Nanobody variants against a bacterial anti-sigma factor antagonist

The target is a bacterial anti-sigma factor antagonist.

Target sequence: MNITIQKSNDMVLVSIEGNIESTTIRPFTDEIENILNYNKNVRIDLAAAHYIDSSGIRALLTLMKKLKENGKTLVIINSSENIKRILQLSSLQEVLKFS

Starting nanobody, numbered sequentially along the chain: QVQLQESGGGLVAAGGSLRLSCAASGNLSRFEAMGWYRQAPGKERELVASIILDVLDKYADSVKGRFTISRDNAKNTVYLAMASLKPEDTAVYYCAASTLLSGFLKGSSPPPGGYWGQGTQVTVSS

Modelled complex:
């Protein structure tokens, strides 16, 4: 996967390209500490993401939990219908915030 | 085949504490969700606490701040630490596990194909 991080005064935008799964997740998990250290609300842009598995979901939940511990939010934007369907089948639309 | 066995139930005075254990005969790492349900006499079964993907702990509102779920993969065991027990907590407590997340997130019955223990009685006297 390819990951791009853009910072502004009030948020961090994390753009992910490709599959979000056990064999491709390392670039994202390696960035979790850096993302948290910005101490800002986070948006995850999934416009270029094709697929997500349980490893990808675990990584998103881990980041969300750690952000919440510091009073910050995680919001997923631009997810494809396929990724939305996967998350709906897992009932995660009630836990992860979408916009 | 996975078997789940609860232990640690019993009679306790109000304000007391218990720790329930759920031992698995199979490998717990296969499960994406594990949790504890309870059923009081004449009531519907309800989700009490769950662990989702080893990351997210969820609790029923009635037990928040009093109950803690935890998991020890090395022992193939899930725990429910119960504190500040009330007579309203009296129920049969069931361990449940599933390779599917649904049910555990919504507080509904476990999804089809999930695994159940046989239950352990918790009785809280006033």
């Amino acid at each position: 996967m390819n990951i791009t991080i853009q910072k502004s005064n009030d948020m961090v935008l994390v753009s992910i390209e490709g599959n979000i799964e056990s064999t491709t997740i390392r670039p994202f998990t390696d960035e979790i500490e850096n993302i948290l250290n910005y101490n800002k609300n986070v948006r995850i842009d999934l416009a270029a993401a094709h697929y997500i598995d349980s490893s990808g979901i675990r990584a998103l939940l881990t980041l969300m939990k750690k952000l919440k511990e510091n009073g910050k939010t995680l919001v997923i934007i631009n997810s494809s219908e396929n990724i939305k369907r996967i998350l709906q089948l897992s009932s995660l639309q009630e836990v992860l915030k979408f916009s | 085949q996975v078997q789940l066995q609860e232990s640690g139930g019993g009679l306790v005075a109000a304000g007391g504490s218990l720790r329930l254990s759920c031992a698995a005969s199979g490998n717990l790492s296969r499960f994406e969700a594990m949790g504890w349900y309870r059923q009081a006499p004449g009531k519907e079964r309800e989700l009490v606490a769950s662990i989702i993907l080893d990351v997210l702990d969820k609790y029923a509102d009635s037990v928040k701040g009093r109950f803690t779920i935890s998991r020890d993969n090395a022992k193939n065991t899930v725990y429910l630490a119960m504190a500040s027990l009330k007579p309203e907590d009296t129920a049969v407590y069931y361990c449940a596990a599933s390779t599917l997340l649904s049910g555990f997130l919504k507080g509904s019955s476990p999804p089809p194909g999930g695994y159940w223990g046989q239950g352990t009685q918790v009785t809280v006297s006033s």

All structures and binding outcomes here are computed predictions, and none comes from an assay.

K58→L + L101→M, compared with the starting nanobody, is predicted to enhance affinity for the target. In CDR2, K58 has no stable contact, whereas leucine rests against target V95. In CDR3, L101 only grazes target L92, while the longer methionine lies against both S90 and L92. Binder L56 also gains target M64. Added nonpolar contact probably explains the gain, though the credit cannot be divided. This variant becomes the incumbent, the best design so far, on which further changes are made.

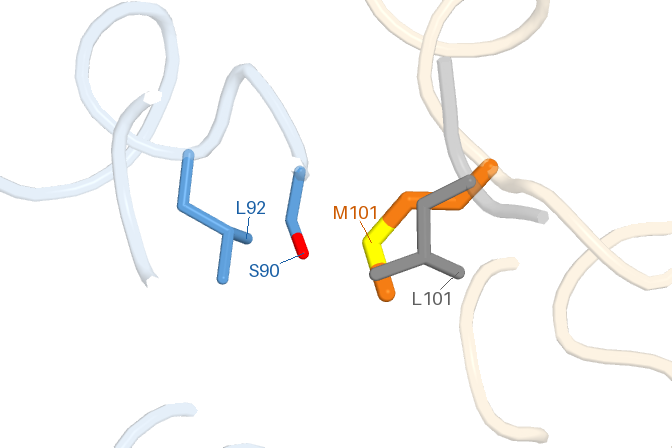
L101→M beside target S90 and L92, with the old side chain gray, the new one orange and target residues blue. Each close-up shows one of several predicted models, with close polar atoms joined by dashes; the description keeps to bonds found in a majority of the models.

S102→V + L105→G is expected to leave binding as is. In CDR3, position 102 trades light contact with target S90 and S91 for equally light contact with L89 and S90, and glycine gives up most of the leucine's contact with target S91. Binder L56 loses target M64 and binder M101 loses target L92, but E32 in CDR1 gains a hydrogen bond to target S54. These shifts may cancel out, and the incumbent stays.

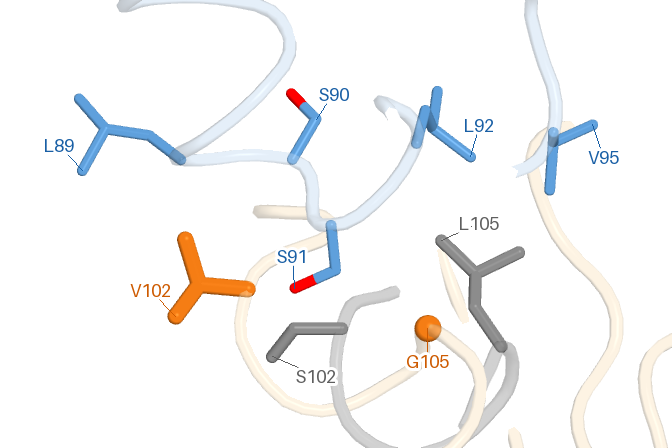
S102→V + L105→G with target L89, S90, S91, L92 and V95.

The M101→F + K106→R variant is likely to bind the target about as well as the incumbent. Phenylalanine keeps the methionine's contacts with target S90 and L92 and also reaches I57, while binder S102 settles against target S90. K106 only brushes target E94, and arginine brushes S91 instead. There seems to be room for a ring at 101, but the added contacts bring no clear benefit, and neither change is kept.

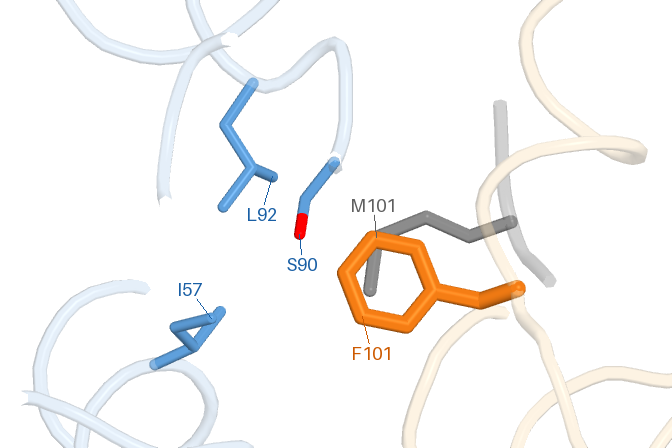
M101→F with target I57, S90 and L92.

The I52→F + V55→M variant is built from the incumbent and is predicted to be the weaker binder. Both positions are in CDR2. I52 only grazes target L61, but V55 nestles against the helical target residues R58, L61 and T62, and its backbone hydrogen-bonds to K65. Larger side chains may crowd this fit, although the variant cannot be placed reliably enough to tell.

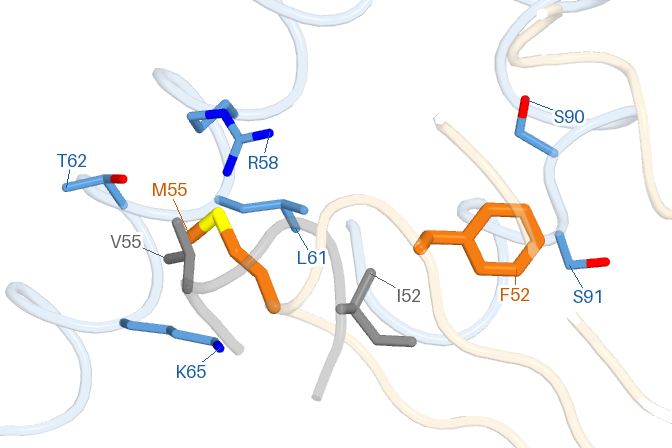
I52→F + V55→M with target R58, L61, T62, K65, S90 and S91.

If the binder takes on I52→Y + D54→N, its engagement with the target will likely be severely impaired. In the incumbent, I52 lightly touches target L61 and D54 lightly touches target R58. Such slight contacts do not explain so large a loss, and the variant has no dependable pose. A bulky ring might distort CDR2, or removing the negative charge near target R58 might cost some attraction.

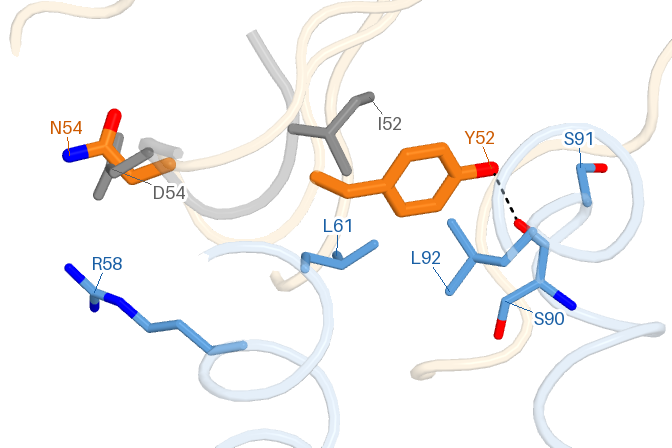
I52→Y + D54→N with target R58, L61, S90, S91 and L92.

E32→Y + L105→R, compared with the incumbent, is predicted to reduce affinity for the target. Binder E32 is at the margin of contact with target S54, and L105 leans on S91 in a target loop. The variant swaps an acid for a large ring and a nonpolar side chain for a long, charged one. Its placement is uncertain, and either change could be responsible.

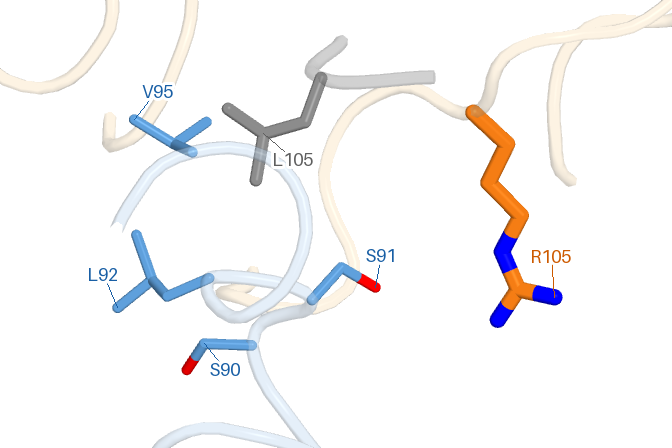
L105→R, with the variant laid onto the earlier design's pose, near target S90, S91, L92 and V95.

V55→L + L105→T is expected to weaken binding. Leucine keeps position 55 nonpolar but reaches further than valine, which may not suit the space against target R58, L61 and T62. Threonine puts a smaller, more polar group where L105 meets target S91. No trustworthy pose emerges, but since a variant with glycine at 105 holds level, suspicion leans toward position 55.

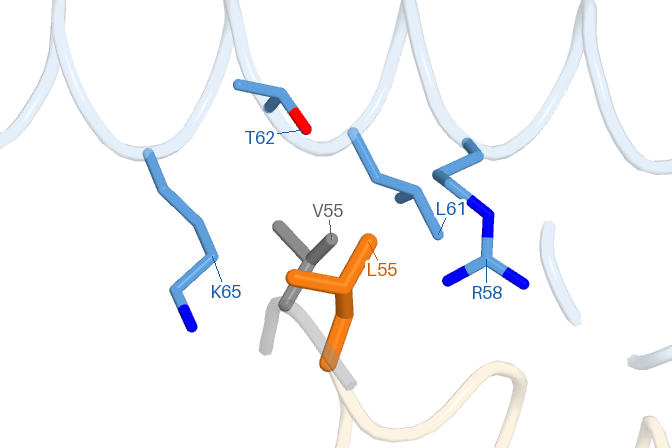
V55→L with target R58, L61, T62 and K65.

The V55→P + L105→F variant is likely to bind the target far less avidly than the incumbent. Proline restricts the backbone and lacks an amide hydrogen, so it could reshape the stretch of CDR2 that hydrogen-bonds to target K65. Phenylalanine also adds bulk where L105 rests on target S91. The model finds no convincing arrangement in which to check either idea.

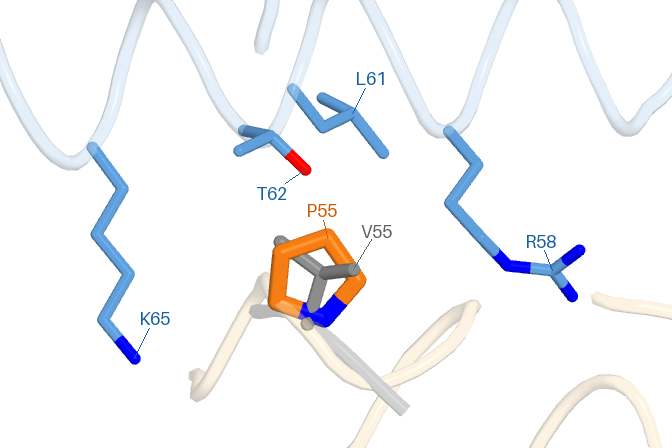
V55→P with target R58, L61, T62 and K65.

Built from the incumbent, the L53→W + S102→L variant is predicted to be much the weaker binder. L53 in CDR2 lies against the helix at target I57 and R58, and its backbone hydrogen-bonds to R58. Binder S102 only skims target S90 and S91. Both replacements are larger, and tryptophan in particular might hold CDR2 away from the helix, though the variant's position on the target is unresolved.

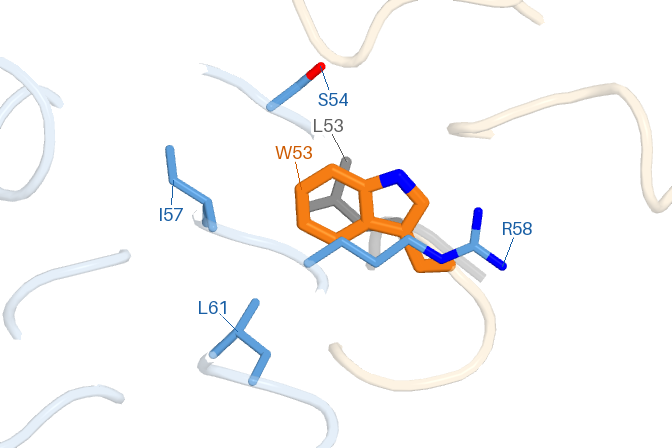
L53→W with target S54, I57, R58 and L61.

If the binder takes on L56→Y + L58→A, its engagement with the target will likely be impaired. Binder L56 contacts target M64 and V95, and binder L58 also contacts V95, so the two leucines cover a nonpolar patch. Tyrosine brings a rigid ring and a hydroxyl, while alanine has little reach. Poorer coverage of the patch is a reasonable guess, with no reliable pose to confirm it.

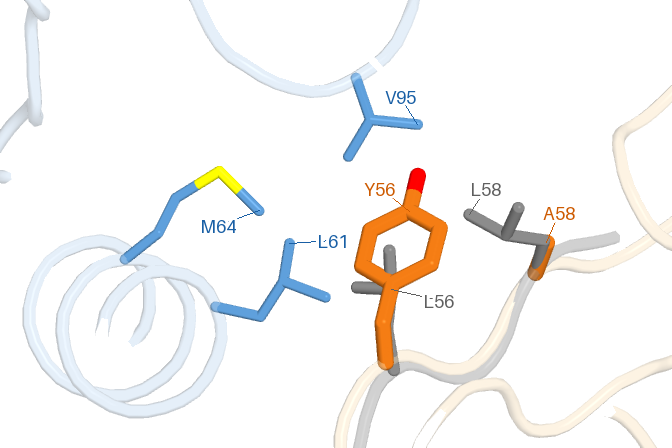
L56→Y + L58→A with target L61, M64 and V95.

V55→T + L105→K, compared with the incumbent, is predicted to reduce affinity for the target. Threonine has nearly the shape of valine but brings a hydroxyl to a site that includes the nonpolar target L61. Lysine adds a charge where L105 meets target S91. The variant cannot be placed with confidence, and added polarity at either position could account for the loss.

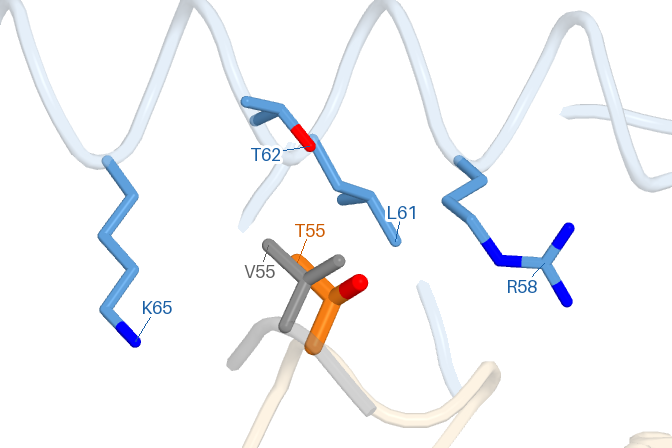
V55→T with target R58, L61, T62 and K65.

L53→F + S102→T is expected to weaken binding. Threonine is a modest change at a position that hardly reaches target S90 and S91. Phenylalanine stays nonpolar but replaces the leucine against target I57 and R58 with a broad, flat ring. A shape mismatch at 53 is plausible, though the pose is uncertain and the change is not tested alone.

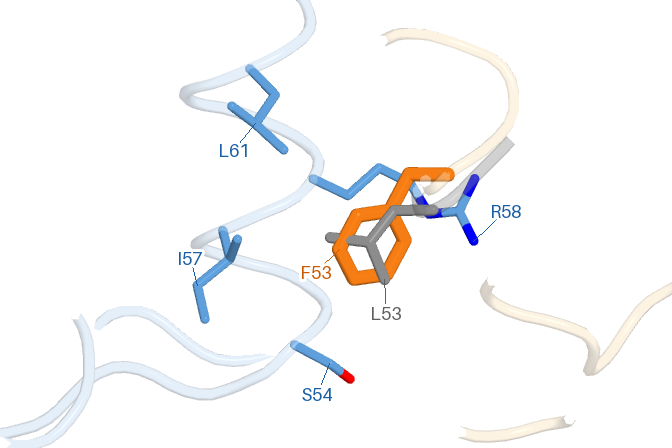
L53→F with target S54, I57, R58 and L61.

The L53→V + S102→V variant is likely to bind the target less avidly than the incumbent. Valine at 102 has already appeared in a variant that holds level, which points toward position 53 without proving it. The shorter side chain there may fall short of target I57 and R58, although no dependable pose shows this. Smaller and larger residues at 53 have now both accompanied losses, suggesting that leucine's shape matters.

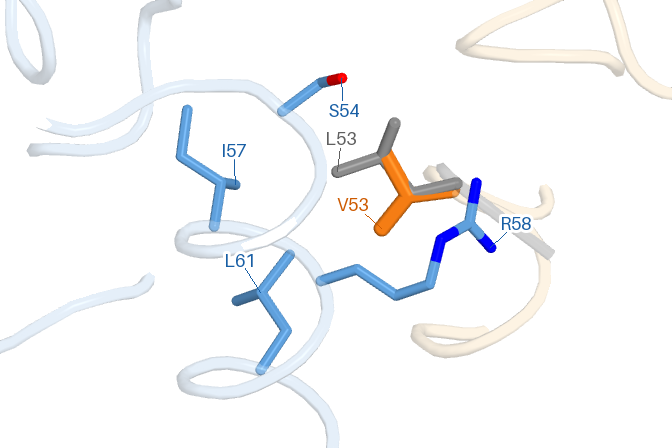
L53→V with target S54, I57, R58 and L61.

The L105→V + K106→N variant, built from the incumbent, is predicted to be the stronger binder. Valine keeps the leucine's contact with target S91. Where K106 only brushes target E94, asparagine sits against S91 and hydrogen-bonds to it, a natural pairing of small polar residues. Binder L56 also gains target L61, and binder S102 gains target S90. The compact pair may let CDR3 seat more closely. Both changes carry forward in the new incumbent.

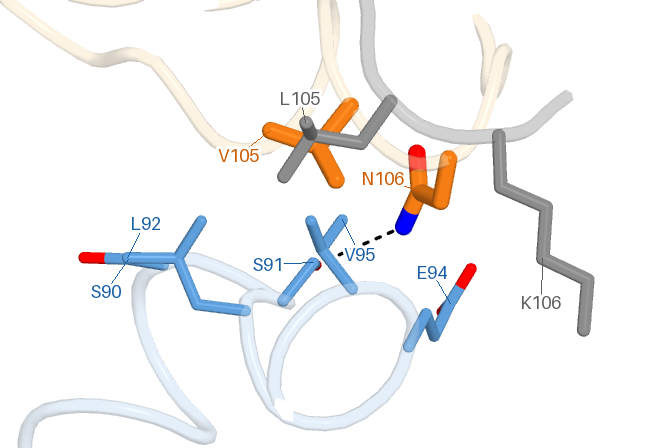
L105→V + K106→N with target S90, S91, L92, E94 and V95.

If the binder takes on V55→D + M101→Q, its engagement with the target will likely be severely impaired. V55 contacts target R58, L61 and T62, and M101 contacts target S90 and L92, so both changes put polar groups beside a target leucine. Aspartate might seem suited to target R58 and K65, but the cost of shedding water probably outweighs any attraction. The variant has no credible pose.

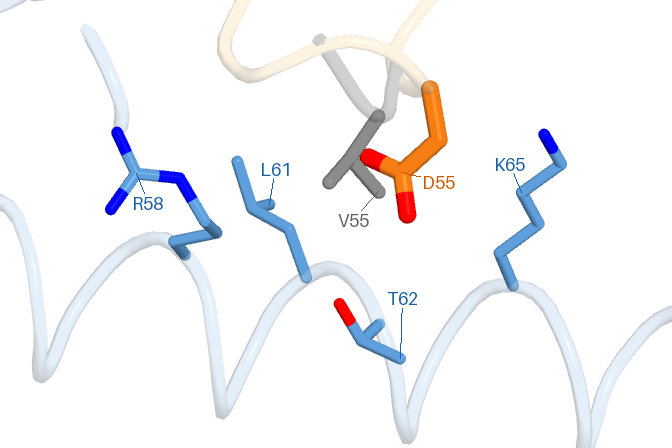
V55→D, with the variant laid onto the earlier design's pose, near target R58, L61, T62 and K65.

I52→G + L53→R, compared with the incumbent, is predicted to reduce affinity for the target sharply. Glycine removes the side chain that grazes target L61 and may loosen CDR2. Arginine replaces the leucine on target I57 and R58, bringing a positive charge toward a nonpolar residue and a like charge. Both could hurt, but the variant's placement is too uncertain to say how.

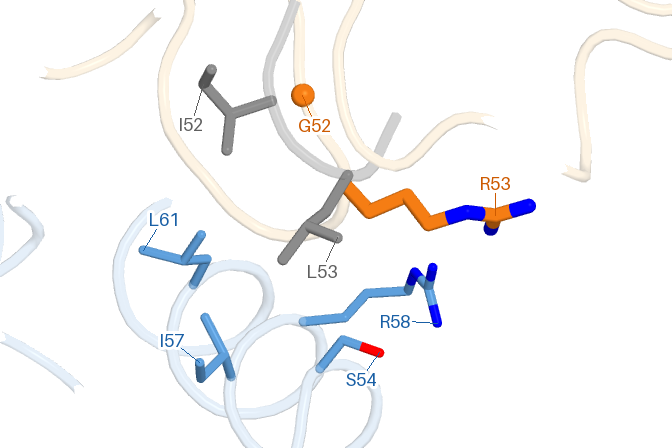
I52→G + L53→R, with the variant laid onto the earlier design's pose, near target S54, I57, R58 and L61.

L100→G + N106→R is expected to leave binding as is. Position 100 in CDR3 has no lasting target contact with either residue. Arginine gives up the asparagine's hydrogen bond and close contact with target S91 and forms a salt bridge with target E94. Binder L58 picks up target V95 again, while binder S102 loses target S90. This looks like an even exchange, and the incumbent keeps L100 and N106.

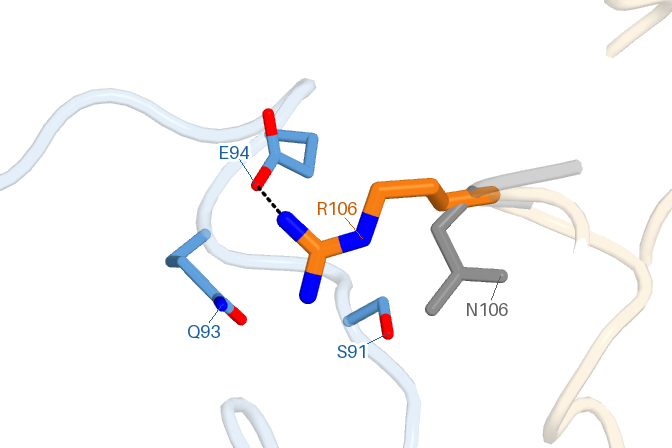
N106→R with target S91, Q93 and E94.

The L53→R + V105→I variant is likely to bind the target far less avidly than the incumbent. Isoleucine is a conservative replacement beside target S91, where both leucine and valine fit. Arginine at 53 again features in a large loss, this time with I52 intact, so its mismatch with target I57 and R58 is the likelier cause. No reliable pose is available to confirm that.

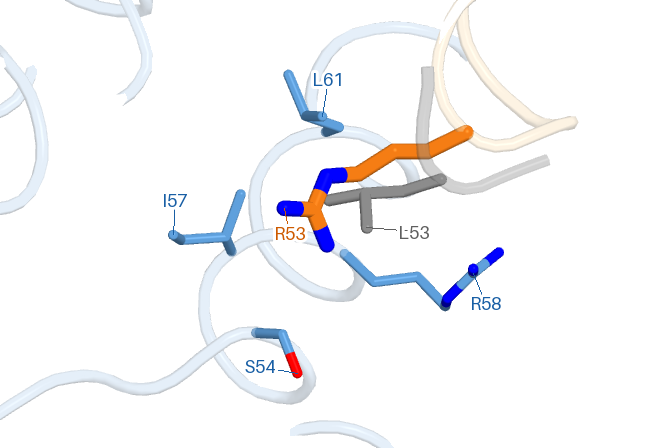
L53→R with target S54, I57, R58 and L61.

Built from the incumbent, the P110→K + G114→A variant is predicted to be the stronger binder. Neither CDR3 position contacts the target steadily before or after, but binder V105 gains a contact with target L92. Replacing a proline and a glycine alters the backbone shapes open to the loop, so the benefit may be indirect, and the contacts alone do not establish its cause. Both changes are kept.

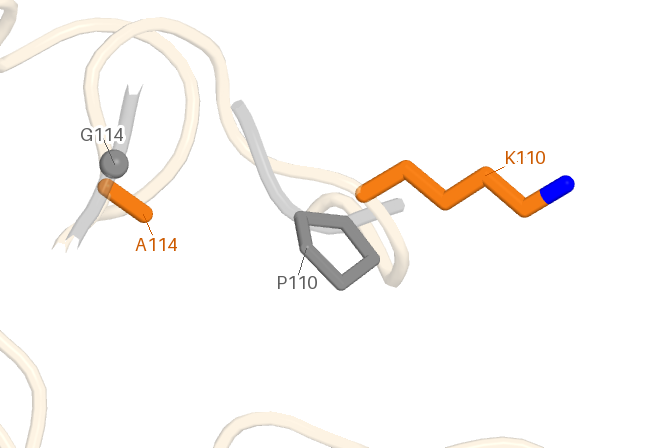
P110→K + G114→A, with no target residue close enough to be drawn.

The best design overall carries K58→L + L101→M + L105→V + K106→N + P110→K + G114→A. It is predicted to bind far better than the starting nanobody, and its modelled interface is moderately confident.

Final sequence: QVQLQESGGGLVAAGGSLRLSCAASGNLSRFEAMGWYRQAPGKERELVASIILDVLDLYADSVKGRFTISRDNAKNTVYLAMASLKPEDTAVYYCAASTLMSGFVNGSSKPPGAYWGQGTQVTVSS

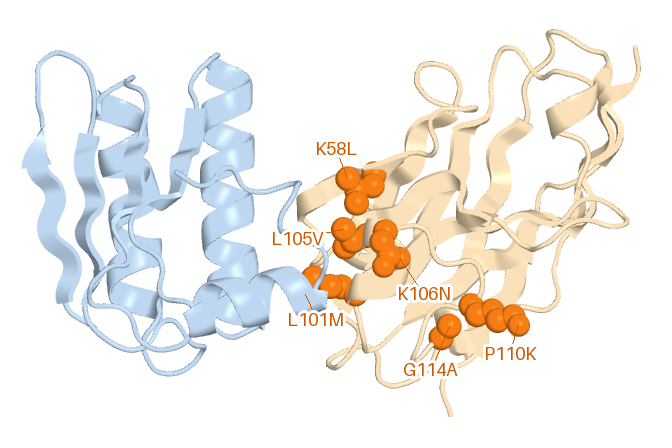
The whole final complex, with the target pale blue, the binder pale orange and side chains that differ from the start as orange spheres.

On the CDR2 side, the predictions favor aliphatic side chains of a particular size: L53 against target I57 and R58, V55 against target R58, L61 and T62 with its backbone bonded to K65, and L56 against target L61 and V95. Binder L58 belongs to a favorable pair of changes, but its contact with target V95 comes and goes.

On the CDR3 side, they favor a long nonpolar residue at 101 against target S90 and L92, either methionine or phenylalanine. They also favor a small serine at 102 beside target S90, a compact valine at 105 against target S91 and L92, and an asparagine at 106 that hydrogen-bonds to target S91. Arginine at 106 appears tolerated. K110 and A114 are favored together despite making no steady contact.

The predictions argue against aromatic, shorter or positively charged residues at 53, longer or polar residues or proline at 55, and rings or glycine at 52. Variants with a charge or a ring at 105, tyrosine at 56 or glutamine at 101 also fare worse. Because every change comes paired with another, these cautions are inferences, best supported at 53 and 55, where every replacement tried accompanies weaker predicted binding.